Side-chain changes in a minibinder against a HipA N-terminal domain-containing protein

The starting design was a 75-residue minibinder that lay against its target, a HipA N-terminal domain-containing protein from Bacteroidota, mainly through its second and third helices.

Target: MMFKNIFYRFLKNEEQEDLYIPESSDTFFALFYKDLIIGKLSVKNGVWEFRYSESFKNQDIVQKIIDFPDTEKIYISDKLWPFFAHRIPGLAQPSVKKIIEEENIDHDNEVDLLKRFGHKSIANPFELTPELG

Starting design: MINASEEEIKFLEELLKELKELKEELLKDPSFDLDNFDEIANPGSPAYVIYIILEFVNTAIFFIEQFLRKVKEQQ

Here is the predicted structure of the unmutated complex.
Amino acid sequence: MMFKNIFYRFLKNEEQEDLYIPESSDTFFALFYKDLIIGKLSVKNGVWEFRYSESFKNQDIVQKIIDFPDTEKIYISDKLWPFFAHRIPGLAQPSVKKIIEEENIDHDNEVDLLKRFGHKSIANPFELTPELG
Amino acid sequence: MINASEEEIKFLEELLKELKELKEELLKDPSFDLDNFDEIANPGSPAYVIYIILEFVNTAIFFIEQFLRKVKEQQ
């Protein structure tokens, strides 16, 4: 006869596949100019944090980032600052769509997009590297 | 080895001064708010263009300063 628990589990899994639930996103990035760590960017439960490193504060070669004028402040935002967000290319571009499809990237997940596309910027020489935590 | 004439160095120093003045002018513009992420993210907004210009200007300042530092280290 029927296995109601198996049938219910099948329907529940199908509904769960239609409902996207983002993973917990305790994710860390380091921002570099060559060997100099400039600062660290992190996201926890949808809240972004940026802070300058001690190494950055003890040098005068690399100037402050426009978005972060106070080197002693811990910056907190529920939105990604333009300095980082602009590293993500327009998702409608054919070449970007191809990468997203081929690599099964979640185009709605800003953290995953930043990991894939955010390493280099055309507007500054600073490189953003995901950290293994 | 840096190979730059006094005239070329003077030109870069003047350009650096002008770029720093432009950066300050753009940041002081009352219609530009660095905290307005929605406007800066909107390609149809002047804030988007102003932020992009600021980022390129800041980078140009950086490279000119690095070049001039290397010139001073050779002297």

Binder helix 2 covered target residues K79 to P82. Helix 3 ran from the target's helical H86 across loops bearing I66, A123 to P125, and D60 to Q63. All structures and binding effects here are computed, not measured, and may be mistaken.

The first variant combined I61S and F63V in helix 3. Binder I61 had grazed target Q63, and F63 had packed against target P125. Predicted affinity was essentially unchanged, and the parent sequence stayed. Neither smaller residue held a steady contact, so the original ones seemed dispensable.

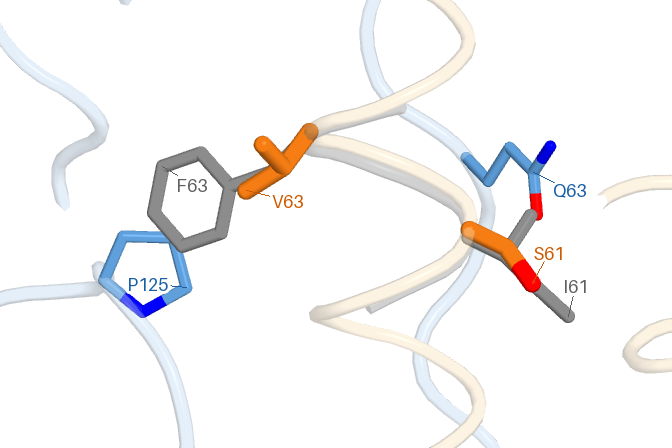
I61S and F63V near target Q63 and P125, with old side chains gray, new ones orange and target residues blue. Each close-up shows one of several predicted models, with close polar atoms joined by dashes; only those that persist from model to model count as bonds in the text.

Next came A41M in helix 2, where alanine had no steady contact, and E65N in helix 3, where glutamate hydrogen-bonded to target Q63. The modelled interface improved, and both mutations entered the parent sequence. M41 reached target P82, A85 and H86, while N65 gave up the hydrogen bond. Methionine plausibly filled vacant space, though the pairing left the credit unassigned.

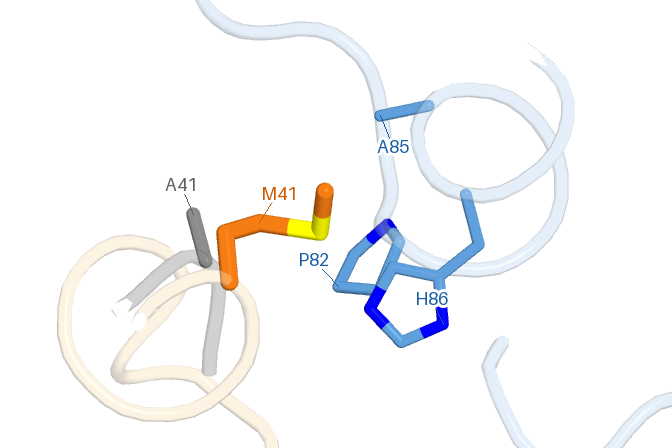
A41M beside target P82, A85 and H86.

K72R replaced a helix 3 lysine with no lasting target contact. It was predicted to be harmless but no better, and was not kept. Arginine likewise stayed clear of the target.

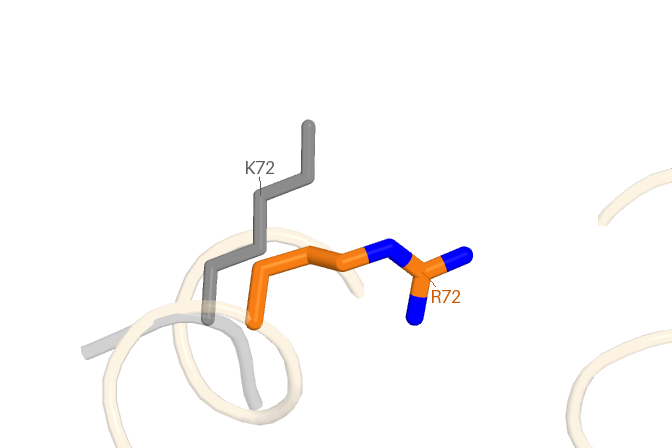
K72R, with no target residue close enough to draw.

I52V and E55P altered helix 3, where I52 rested on target H86, and E55 touched target A123 and hydrogen-bonded to N124. The modelled interface deteriorated sharply, and the pair was discarded. The binder could no longer be placed reliably. Proline lacks the backbone NH a helix needs, making it the likelier cause.

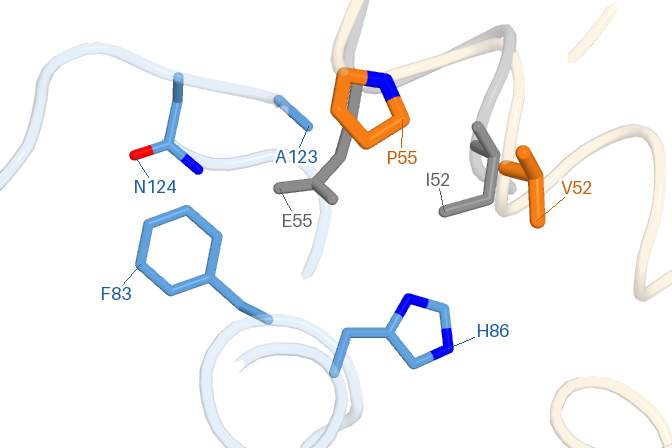
E55P and I52V laid onto the earlier pose, near target F83, H86, A123 and N124.

M41H changed the methionine lying against target P82, A85 and H86. Predicted affinity was lower, so methionine stayed. Histidine retained only P82, perhaps because a rigid ring could not follow the surface as a flexible chain did.

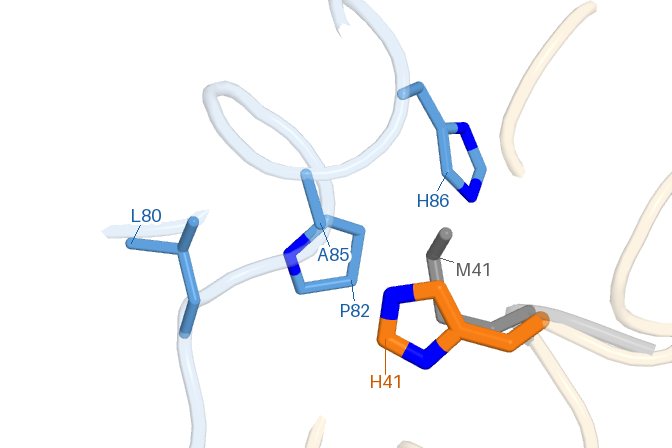
M41H near target L80, P82, A85 and H86, with the old binder laid onto the new pose.

L34G removed a loop side chain touching target I66. It came with Y51F in helix 3, where tyrosine packed on target D67, P82 and H86 and hydrogen-bonded to D67 and the F83 backbone. The pair was predicted to be very harmful and was dropped. Glycine lost I66, and phenylalanine, lacking the hydroxyl, kept only its packing on P82 and H86. Either loss could have been responsible.

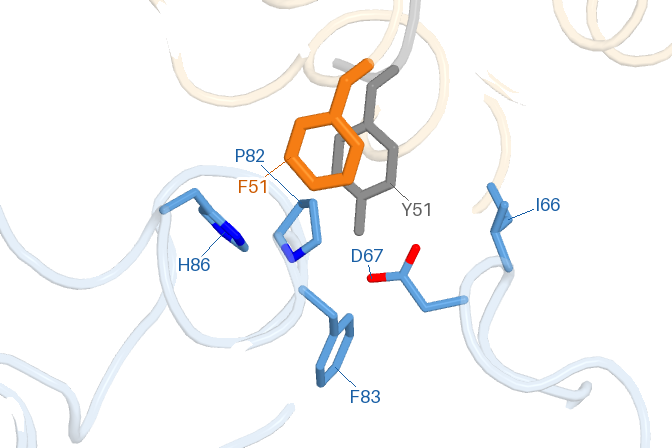
Y51F among target I66, D67, P82, F83 and H86.

In helix 2, F37I replaced a ring spanning target K79, L80, W81 and P82. Predicted affinity rose, and this became the parent sequence. Isoleucine kept all but L80, while binder D38 gained packing on target K79, and binder P43 and Y48 reached target N13 and F10. The smaller hydrophobe may have let the binder settle more snugly.

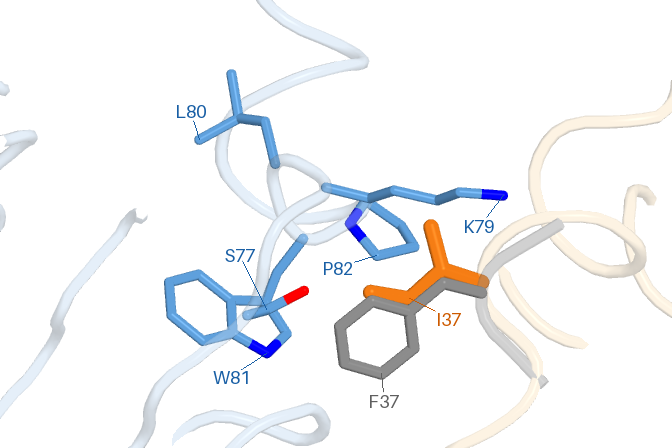
F37I near target S77 and K79 to P82, with the old binder laid onto the new pose.

E55K and F62W followed in helix 3. E55 had engaged target A123 and N124, and F62 had contacted target Y33, V62, Q63 and P125. The modelled interface deteriorated greatly, and neither was retained. Lysine hydrogen-bonded to target H86 instead of N124, and tryptophan kept only Y33 and V62. Charge reversal, excess bulk or both could explain this.

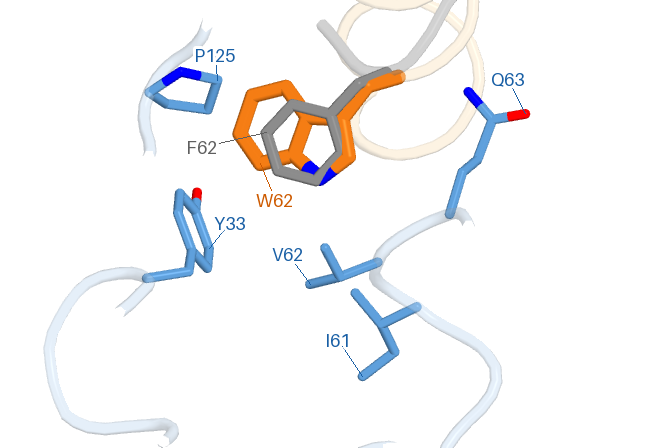
F62W among target Y33, I61, V62, Q63 and P125.

I37E and F63Q put polar groups where binder I37 met target K79, W81 and P82, and F63 met target P125. Predicted affinity fell steeply, leaving the parent sequence in place. No dependable binding arrangement emerged. Since position 63 had tolerated valine, a charge against the largely nonpolar patch at 37 was the stronger suspect.

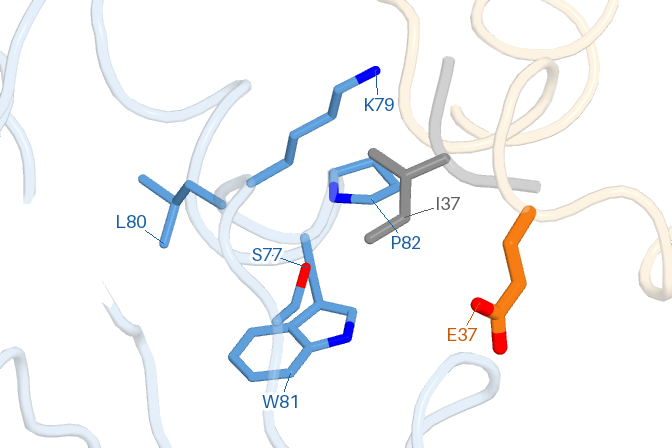
I37E beside target S77 and K79 to P82.

F62L, alone, replaced the ring touching target Y33, V62, Q63 and P125. It was predicted to be helpful and joined the parent sequence. Leucine exchanged Q63 for target I61 and F126, and binder N65 gained a hydrogen bond to the target I61 backbone, although the contacts with target F10 and N13 disappeared. This hydrophobic pocket apparently suited a branched chain better than a ring.

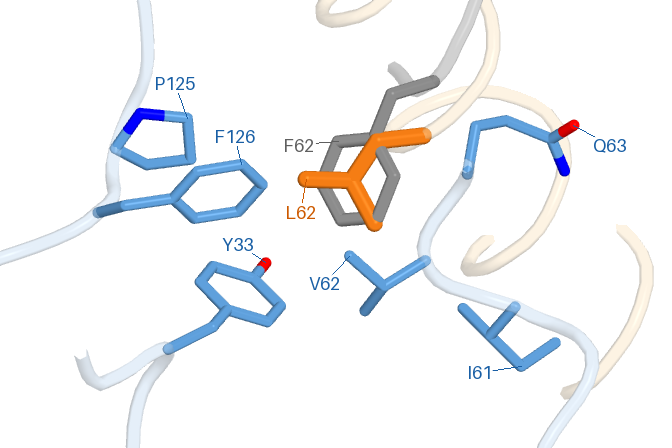
F62L among target Y33, I61, V62, Q63, P125 and F126.

The next variant carried L54F and R69L in helix 3. L54 had packed on target I66, while R69 touched target I61 and formed a salt bridge with D60. Predicted affinity was much lower, and the variant was set aside. F54 still met I66, but binder N58 no longer did, and L69 kept only target I61. Crowding or the lost charge pair might have mattered.

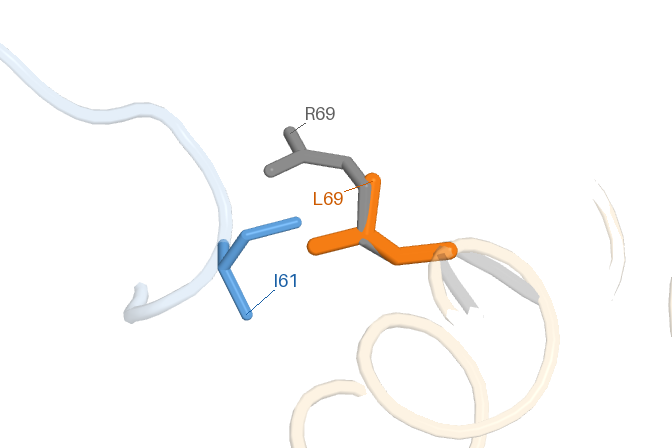
R69L beside target I61, with the old binder laid onto the new pose.

Q66V shortened a helix 3 residue that hydrogen-bonded to target Y33 and packed against Y33 and I61. The modelled interface held about level, and glutamine stayed. Valine merely brushed both residues, suggesting that these contacts added little.

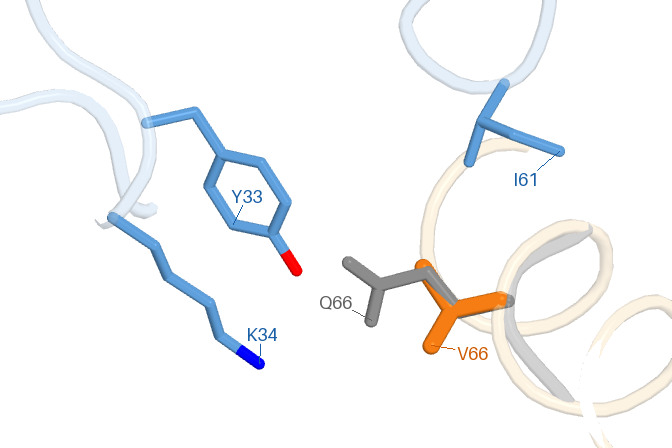
Q66V near target Y33, K34 and I61.

M41F returned to the binder methionine over target P82, A85 and H86. The mutation was predicted to be severely harmful and was rejected. Phenylalanine missed H86, as did binder Y51, and binder I37 lost target K79. As with histidine, a stiff ring seemed to fit poorly, here disturbing its neighbours too.

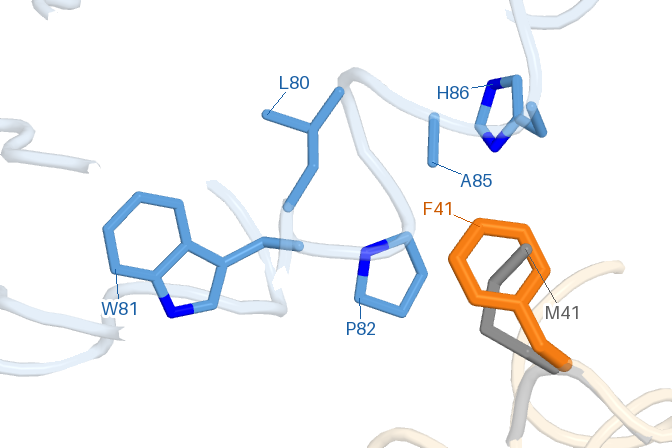
M41F near target L80, W81, P82, A85 and H86, with the old binder laid onto the new pose.

R69L was then tried alone, replacing the arginine that contacted target D60 and I61. Predicted affinity barely moved, and the parent sequence stood. Leucine kept target I61 without the salt bridge, which implicated L54F in the earlier paired decline.

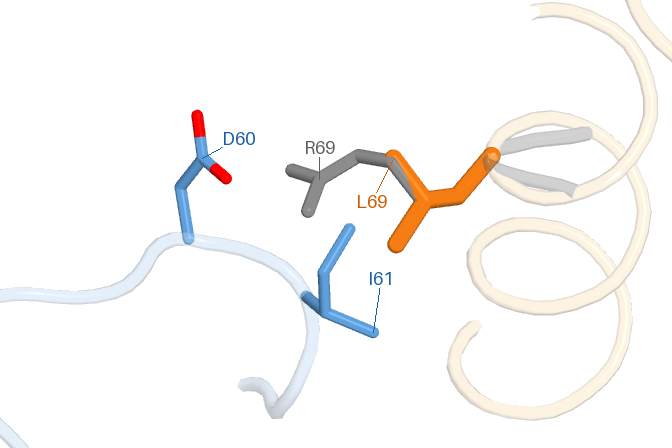
R69L beside target D60 and I61.

F56Q changed a helix 3 residue resting on target A123, while L62F restored the ring where leucine touched target Y33, I61, V62, P125 and F126. The modelled interface deteriorated, and both were dropped. Q56 made no steady contact, and F62 lost target I61 and F126. Binder N58 gained hydrogen bonds to target Q63, but the earlier preference for leucine could account for the decline without any cost from F56Q.

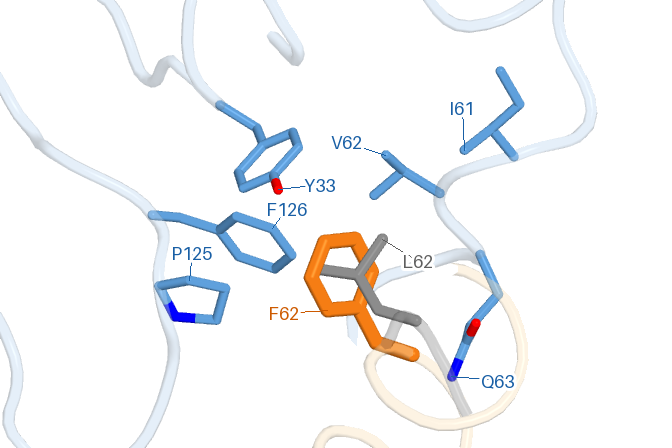
L62F among target Y33, I61, V62, Q63, P125 and F126.

E55K, by itself, reversed the charge that sat against target A123 and hydrogen-bonded to N124. Predicted affinity was far lower, so glutamate remained. Lysine again traded N124 for H86, and binder K70 came close to the similarly charged target K34. The site probably needed a hydrogen-bond acceptor, and this mutation could explain the earlier paired result without F62W.

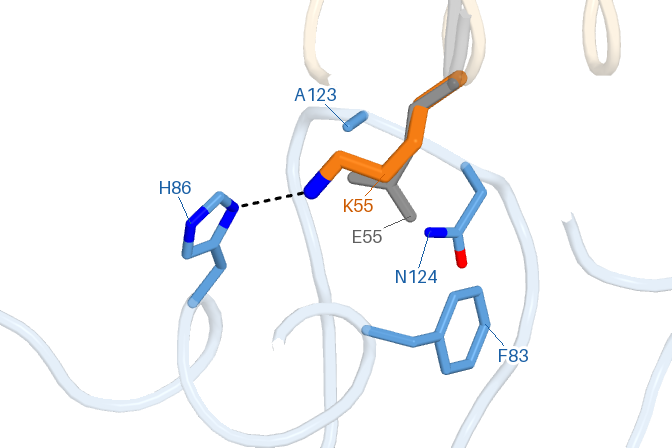
E55K near target F83, H86, A123 and N124.

R69I again replaced the arginine contacting target D60 and I61. It was predicted to be neutral and was not adopted. Like leucine, isoleucine kept only target I61, reinforcing the impression that the salt bridge was optional.

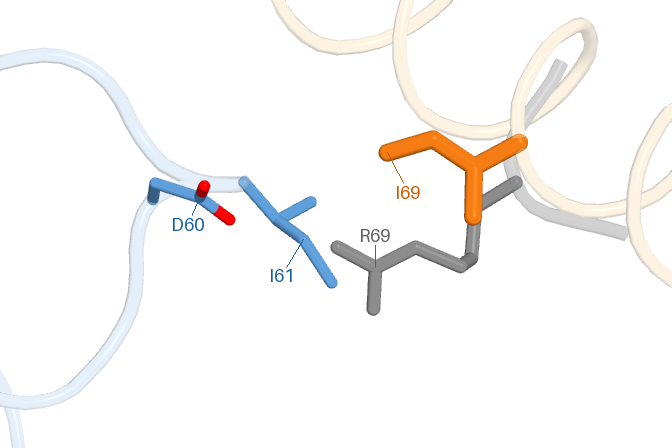
R69I beside target D60 and I61.

The best design overall carried F37I, A41M, F62L and E65N. Its interface was modelled with confidence, and its predicted affinity was far higher than at the start.

Final design: MINASEEEIKFLEELLKELKELKEELLKDPSFDLDNIDEIMNPGSPAYVIYIILEFVNTAILFINQFLRKVKEQQ

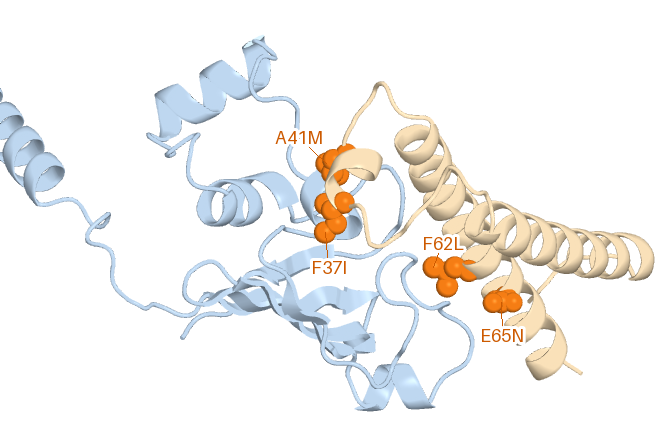
The final complex, with the target pale blue, the binder pale orange and side chains that differ from the start as orange spheres.

For this target, the predictions favored aliphatic side chains over rings at three binder positions: isoleucine at 37 against target K79, W81 and P82, methionine at 41 against target P82, A85 and H86, and leucine at 62 in the pocket by target Y33 and F126. They also favored E55 facing target N124 and, by inference, leucine at 54 against target I66. Binder Y51 and L34 seemed worth preserving, although they were only changed together. Binder positions 61, 63, 66, 69 and 72 tolerated substitution. The predictions argued against rings at 41 and lysine at 55 and, less directly, against proline in helix 3, extra bulk at 54 and a negative charge at 37.